A protein surface that mixes exposed hydrocarbon with charged groups poses a chemical problem: a binder has to cover the greasy parts without stranding the charges away from water. Our site, on BCL2 like 15 from Accipitrinae, offers such a mixture, with leucine, valine and methionine lying among lysines and glutamates. Every outcome here is a prediction drawn from modelled target–binder complexes, and none is a measurement.

The target: MATFEEQTACVVKALFSDLLSEDESECRSLETDSGEPMQLAGDPPTRFDPVVVASRLRQMGDQCNMDFERVSSEALAQVLKGKMEKFGAAVDSLSRSWSDQNPEMVYERVFLSVSVKLLMYVAKKVPAMVHPNQLIKVINGNFRVRNYIEACGGWENLDN

The starting binder, 63 residues long: SNEDYYPYSKRQLRIALRVTRDNIIELRRAEKVSSGGRRKMIQEQIALFEDVFDELIEQLKNQ

Predicted complex (target, then binder):
Amino acid sequence: MATFEEQTACVVKALFSDLLSEDESECRSLETDSGEPMQLAGDPPTRFDPVVVASRLRQMGDQCNMDFERVSSEALAQVLKGKMEKFGAAVDSLSRSWSDQNPEMVYERVFLSVSVKLLMYVAKKVPAMVHPNQLIKVINGNFRVRNYIEACGGWENLDN
Amino acid sequence: SNEDYYPYSKRQLRIALRVTRDNIIELRRAEKVSSGGRRKMIQEQIALFEDVFDELIEQLKNQ
């Protein structure tokens, strides 16, 4: 049985596994042992597939075309100083600003796209100082994003 | 101080210093080919990372 937070962890770890595959010696130690799929009374797939969901998140981050340069520098500066808690605030501020300017864009999807893109940027610059738990905390700490994903029917139904 | 315990090891601090310096070098290259508001934005980023560099040096000295 997998809670939302457990599913978030699996999805984010899958995302980082793809990103850091070439440098696995430092970041690979976390293999999940208990990745039982979440199942509604429906049919099939015997398990929730975090690799598929992570691919959707990566695509959402790649499609983010906002002016990334200033925000990525601030995010990187905070991580270099060991202040990862300010990453979530930067993502929230950007997501509010962008969704305000683009009414067809949903804040919760913008938040996911921006957080993925920024963290992938920072992970590329300083992989030794970025861990999946940081993004997991950012997502799980945003109650609006959680409610949005659950209203979609869970992580597996996020991108339609 | 009572905050002597830093989140990064000496090895991590040295990595952070190298990344910060390399980022400043990259920004200075971009500065040379930019103008107007973009150039000013890059200059602000350079100042940001110079402050990061100074803070990291201070963290390293306190270990």
């Amino acid at each position: 049985m997998a809670t939302f937070e457990e599913q978030t962890a699996c999805v984010v770890k899958a995302l980082f596994s793809d990103l850091l595959s070439e440098d696995e010696s430092e970041c690979r130690s976390l293999e999940t042992d208990s990745g039982e799929p979440m199942q509604l009374a429906g049919d099939p797939p015997t398990r929730f597939d975090p690799v598929v969901v992570a691919s959707r998140l990566r695509q959402m981050g790649d499609q983010c075309n906002m002016d990334f340069e200033r925000v990525s520098s601030e995010a990187l500066a905070q991580v270099l100083k060991g202040k990862m808690e300010k990453f979530g605030a930067a993502v929230d501020s950007l997501s509010r600003s962008w969704s305000d300017q683009n009414p067809e864009m949903v804040y919760e999807r913008v938040f996911l796209s921006v957080s993925v893109k920024l963290l992938m940027y920072v992970a590329k610059k300083v992989p030794a100082m970025v861990h999946p738990n940081q993004l997991i905390k950012v997502i799980n700490g945003n109650f609006r994003v959680r409610n949005y994903i659950e209203a979609c029917g869970g992580w597996e139904n996020l991108d339609n | 101080s009572n905050e002597d315990y830093y989140p990064y090891s000496k090895r991590q601090l040295r990595i952070a210093l190298r990344v910060t310096r390399d980022n400043i070098i990259e920004l200075r290259r971009a500065e040379k080919v930019s103008s107007g508001g973009r150039r000013k934005m890059i200059q602000e980023q350079i100042a940001l990372f110079e402050d990061v560099f100074d803070e990291l040096i201070e963290q390293l000295k306190n270990q």

The binder's first helix sets Ile15 and Ala16 against the target's Met129, and Val19 against its Leu80 and Val126. The second helix lays Leu48, Phe49 and Val52 along the target helix running through Ser73 to Lys81. Replacements are always in the binder, and each design is built on and compared with the current lead, initially this starting sequence.

We begin with A16R/E26Q/Q45M, which is predicted to bind far more weakly. Ala16 beside the target's Met129 becomes long and charged, Glu26 gives up the charge that paired with the target's Lys125, and methionine cannot reproduce Gln45's hydrogen bond to the target's Ser73. No reliable placement emerges, and we cannot apportion the blame.

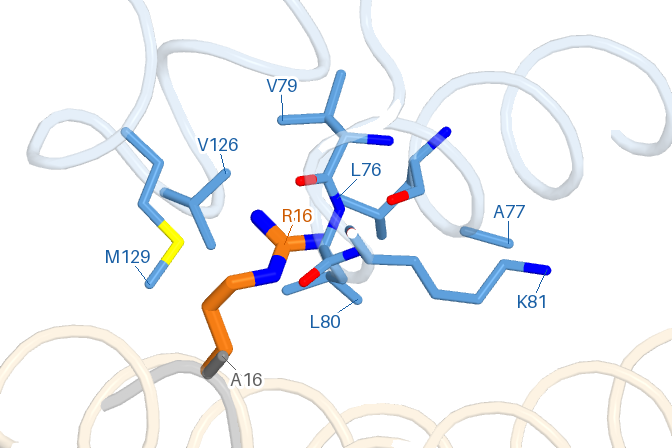
A16R laid onto the earlier pose near Leu80 and Met129, with the old side chain gray, the new one orange and target residues blue. Each close-up shows one of several predicted models, with close polar atoms joined by dashes; the discussion ignores those that don't recur across predictions.

F49L is predicted to be severely harmful. Phe49 spans the target's Ser73, Leu76, Ala77 and Leu80, whereas the leucine variant finds no convincing position. Leucine is also hydrophobic, so the ring's size and flat shape probably matter.

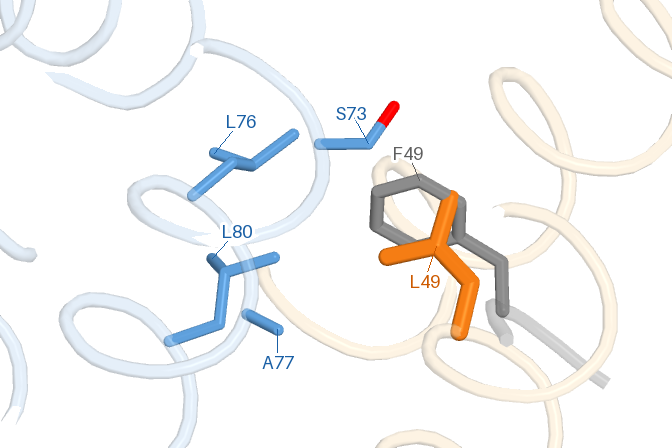
F49L with the target's Ser73, Leu76, Ala77 and Leu80.

With Q12W/F49N/E55W, the modelled interface deteriorates sharply. Tryptophans replace Gln12, at the edge of the target's Ala128 and Met129, and Glu55, against its Lys81. The placement becomes uncertain. A small polar asparagine in place of Phe49 is a plausible cause, though it is not tested alone.

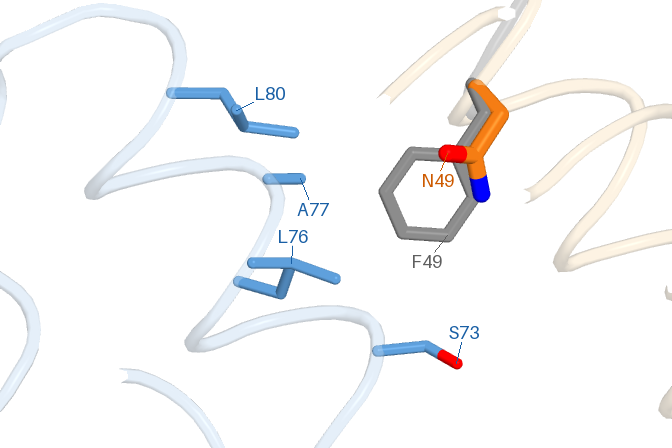
F49N laid onto the earlier pose, beside the target's Ser73, Leu76, Ala77 and Leu80.

E55D is predicted to be neutral. Aspartate keeps the negative charge and still rests against the target's Lys81, so one methylene seems dispensable here. The current lead retains glutamate.

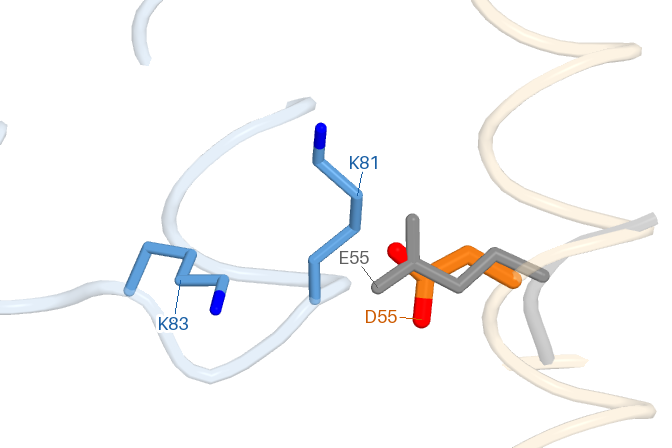
E55D with the target's Lys81 and Lys83.

N23D is predicted to destabilize the complex. Asn23 only grazes the target's Leu76, Tyr121 and Lys125, while aspartate forms a salt bridge with that lysine. The new contact does not explain the loss; perhaps shedding water from a carboxylate costs more than the pairing returns.

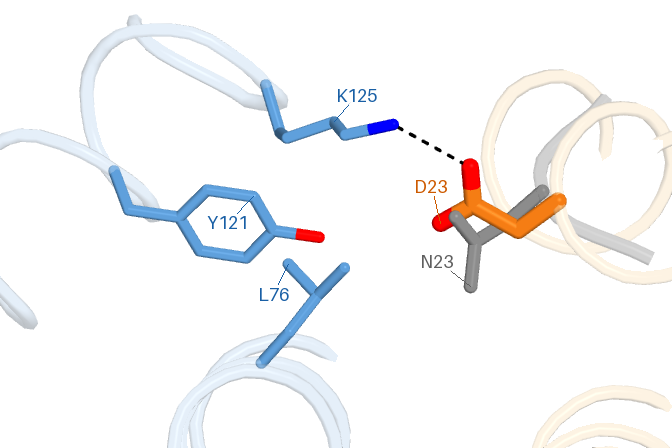
N23D near the target's Leu76, Tyr121 and Lys125.

For F49Y, the prediction is weaker binding. Tyrosine keeps phenylalanine's contacts and adds a hydrogen bond to the backbone of the target's Ser73. The setback is milder than with leucine, suggesting that the ring is valuable but a hydroxyl fits poorly in these largely nonpolar surroundings.

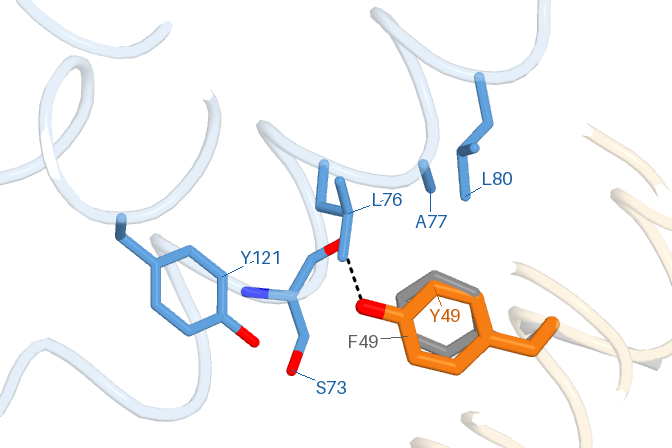
F49Y among the target's Ser73, Leu76, Ala77, Leu80 and Tyr121.

Q12N is predicted to be harmless. The shorter amide settles against the target's Met129, which glutamine only brushed, and the binder's Glu55 gains a salt bridge to the target's Lys81. These bring no net advantage, and the replacement is not kept.

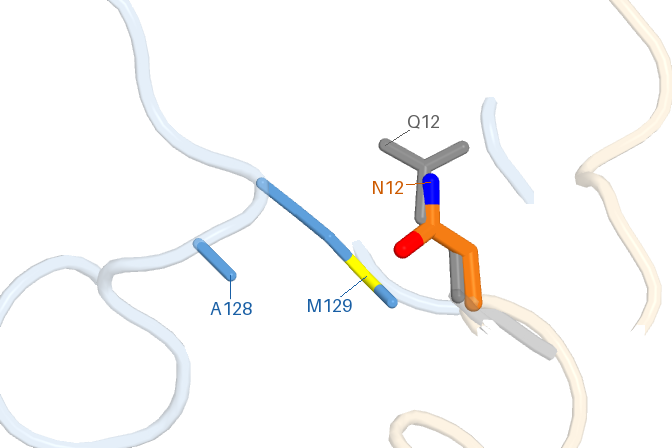
Q12N beside the target's Ala128 and Met129.

A16I is predicted to be strongly deleterious. Alanine's methyl group fits against the target's Met129, but with isoleucine the binder has no dependable pose. There is probably too little room for a branched side chain, which may also bear on the earlier arginine.

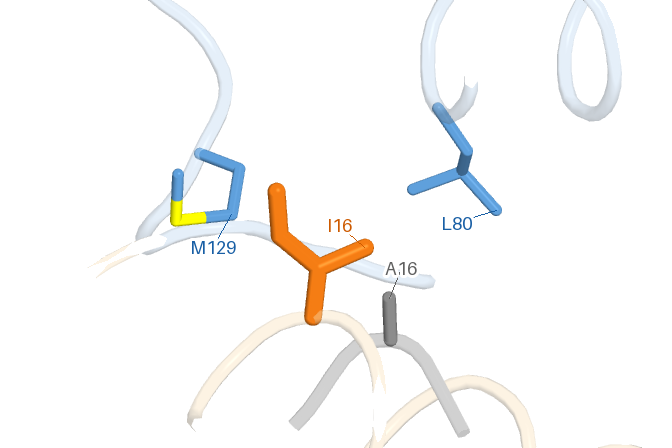
A16I with the target's Leu80 and Met129.

The modelled interface deteriorates with R38F. Arg38 forms a salt bridge with the target's Glu69, and phenylalanine finds no lasting contact in exchange. The binder's Glu55 again pairs with the target's Lys81, apparently without compensating. An aromatic ring has little to offer this acidic neighbour.

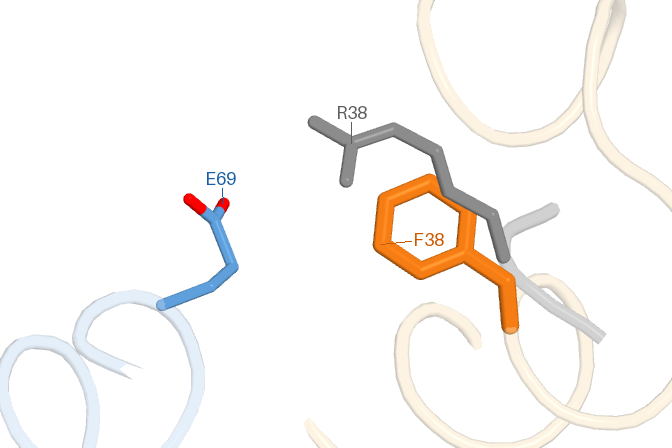
R38F and the target's Glu69.

L48F is predicted to bind much more weakly. Leu48 lies over the target's Ser73 and Ala77, and the phenylalanine variant cannot be placed with confidence. Those small residues leave the target's backbone close by, so a rigid ring may hold the helices apart.

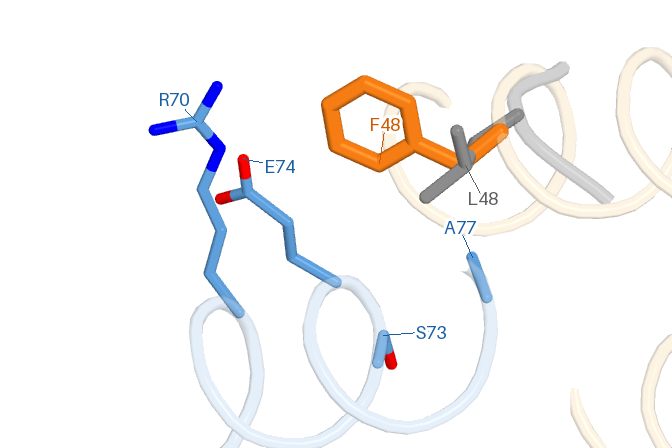
L48F near the target's Arg70, Ser73, Glu74 and Ala77.

F49R is predicted to destabilize the complex greatly, and it too yields no trustworthy arrangement. Arginine brings a charge to where phenylalanine covered the target's Leu76, Ala77 and Leu80, a patch presumably unable to replace its lost water.

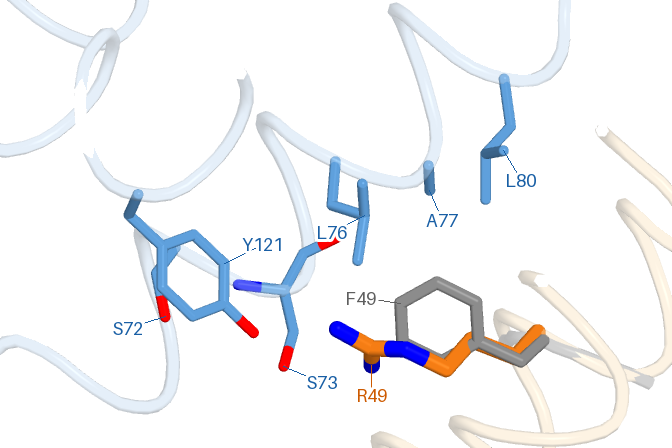
F49R laid onto the earlier pose, near the target's Ser73, Leu76, Ala77, Leu80 and Tyr121.

Q59R is predicted to be beneficial. Gln59 scarcely reaches the target's Lys81, but the longer arginine hydrogen bonds to its backbone, plausibly securing this end of the binder's helix. Binder Tyr6 also meets target Gly82, and binder Asn23 hydrogen bonds to target Lys125, while Val52 loses touch with target Leu80. This design becomes the current lead.

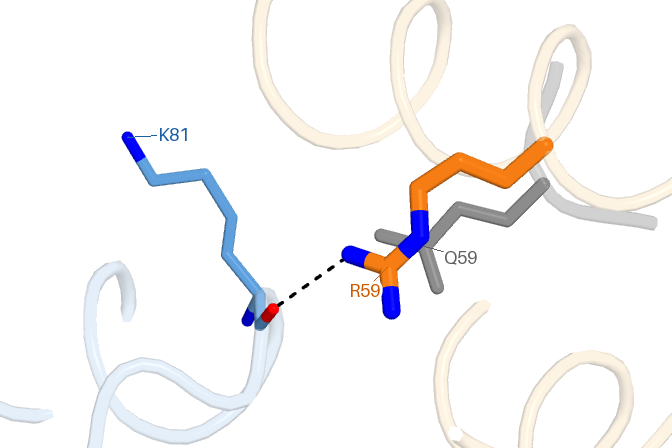
Q59R with the target's Lys81.

V52A is predicted to be very harmful. Valine touches the target's Ala77 and Lys81; alanine keeps only the lysine, and the binder's Leu48 also loses Ala77. New salt bridges from binder Glu55 to target Lys81 and Lys83 do not appear to offset the thinner packing in this setting.

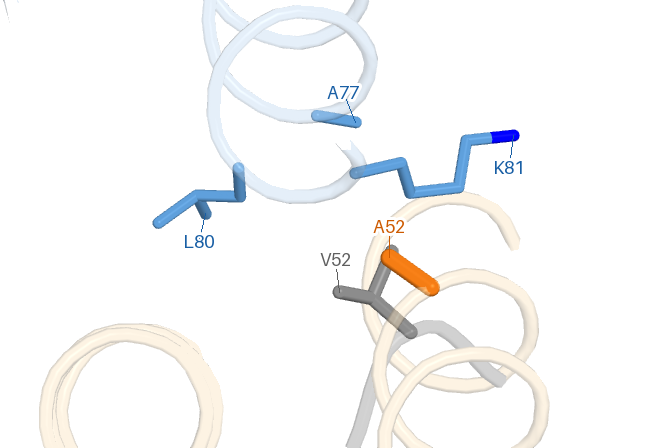
V52A beside the target's Ala77, Leu80 and Lys81.

A16G/Q45D/V52A is predicted to bind more tightly, and it becomes the current lead. Ala52 again touches only the target's Lys81. Asp45 preserves the hydrogen bond to the target's Ser73 and adds a salt bridge to its Arg70, while Gly16 only skims its Leu80 and Met129. Nearby, binder Tyr8 and Gln12 hydrogen bond to the backbone of target Met129 and Ala128, respectively, and Ile15 shifts from Met129 to Ala128. Binder Val19 and Met41 lose contact with target Leu80 and Glu69, respectively.

The same V52A that was so costly alone is now accommodated. Smaller side chains on both helices may let the binder settle differently, but no single replacement can take the credit.

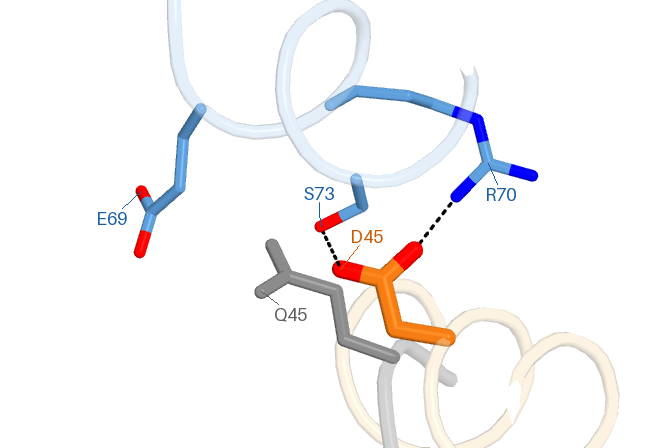
Q45D with the target's Glu69, Arg70 and Ser73.

Q12E is predicted to be helpful and is carried into the current lead. Glutamate trades glutamine's hydrogen bond with the target's Ala128 backbone for one with its His131. A carboxylate is a strong acceptor and probably suits the histidine well. The gain comes even though binder Asp45 loses its salt bridge to target Arg70.

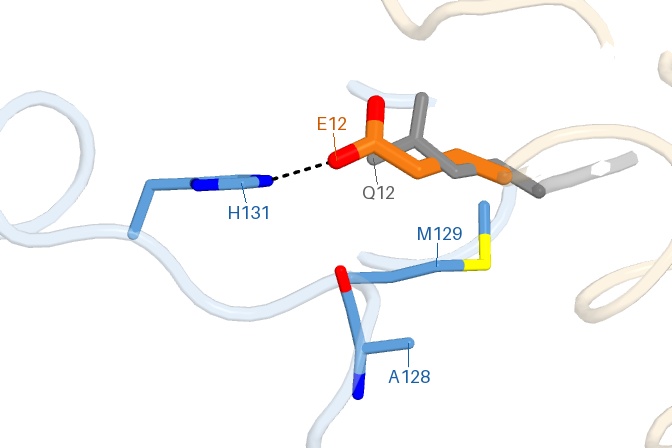
Q12E near the target's Ala128, Met129 and His131.

Under E3R/I15K/E55D, the modelled interface deteriorates badly. Glu3 was only on the fringe of the target's Lys83, and Arg3 has no persistent partner. Residue 15 leaves the target's Ala128 for its Asp23, suggesting a displaced binder. Asp55 loses glutamate's contacts with the target's Lys81 and Lys83, and binder Tyr5, Leu48 and Leu56 part from target Gly82, Ser73 and Leu80, respectively. Charging a nonpolar contact at position 15 may be responsible, but even E55D, predicted to be neutral earlier, is not tested alone in this background.

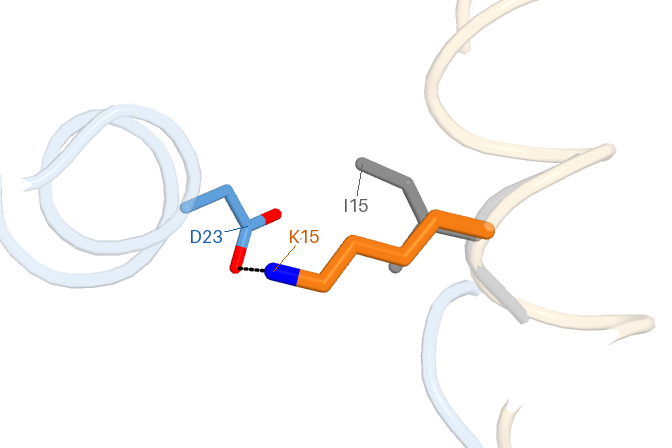
I15K and the target's Asp23, with the old binder laid onto the new pose.

The best design overall therefore carries Q12E/A16G/Q45D/V52A/Q59R. It is predicted to bind far more tightly than the starting binder, and its interface is modelled with confidence.

Its sequence: SNEDYYPYSKRELRIGLRVTRDNIIELRRAEKVSSGGRRKMIQEDIALFEDAFDELIERLKNQ

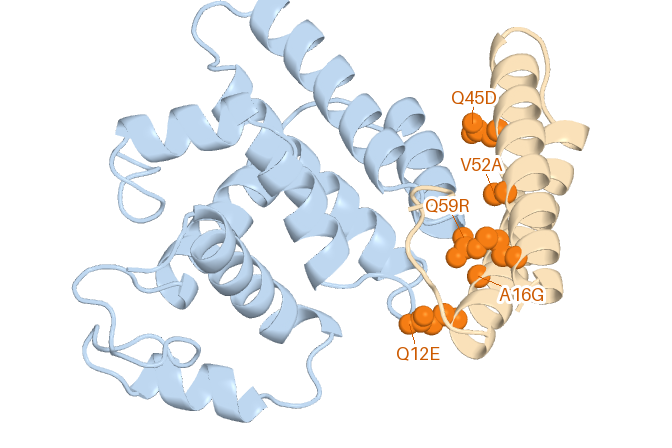
The whole final complex, with the target pale blue, the binder pale orange and the side chains that differ from the start as orange spheres.

What does this target want from a binder? The predictions favor phenylalanine at position 49, over the target's Leu76, Ala77 and Leu80, with leucine at 48 beside it. In the best design, Ile15, Val19 and Leu56 extend this nonpolar cover to the target's Ala128, Val126 and Leu80, and Tyr6 and Tyr8 lie against its Gly82 while making backbone hydrogen bonds. Position 16 should stay very small, and alanine at 52 is favored only in company with Gly16 and Asp45.

Around that core, the predictions favor well-placed polar groups: glutamate at 12 for the target's His131, arginine at 59 for its Lys81 backbone, and a hydrogen-bonding side chain at 45 for its Ser73. The binder's Glu44, Asp51 and Glu55 pair with the target's Arg70, Lys81 and Lys83, respectively, although those at 44 and 51 are never varied.

The predictions argue against bulk at 16 or 48, a smaller, polar or charged substitute for Phe49, aspartate at 23, phenylalanine at 38, and trimming Val52 by itself. An added salt bridge or hydrogen bond is no guarantee of better predicted binding, especially when it comes at the expense of close nonpolar packing.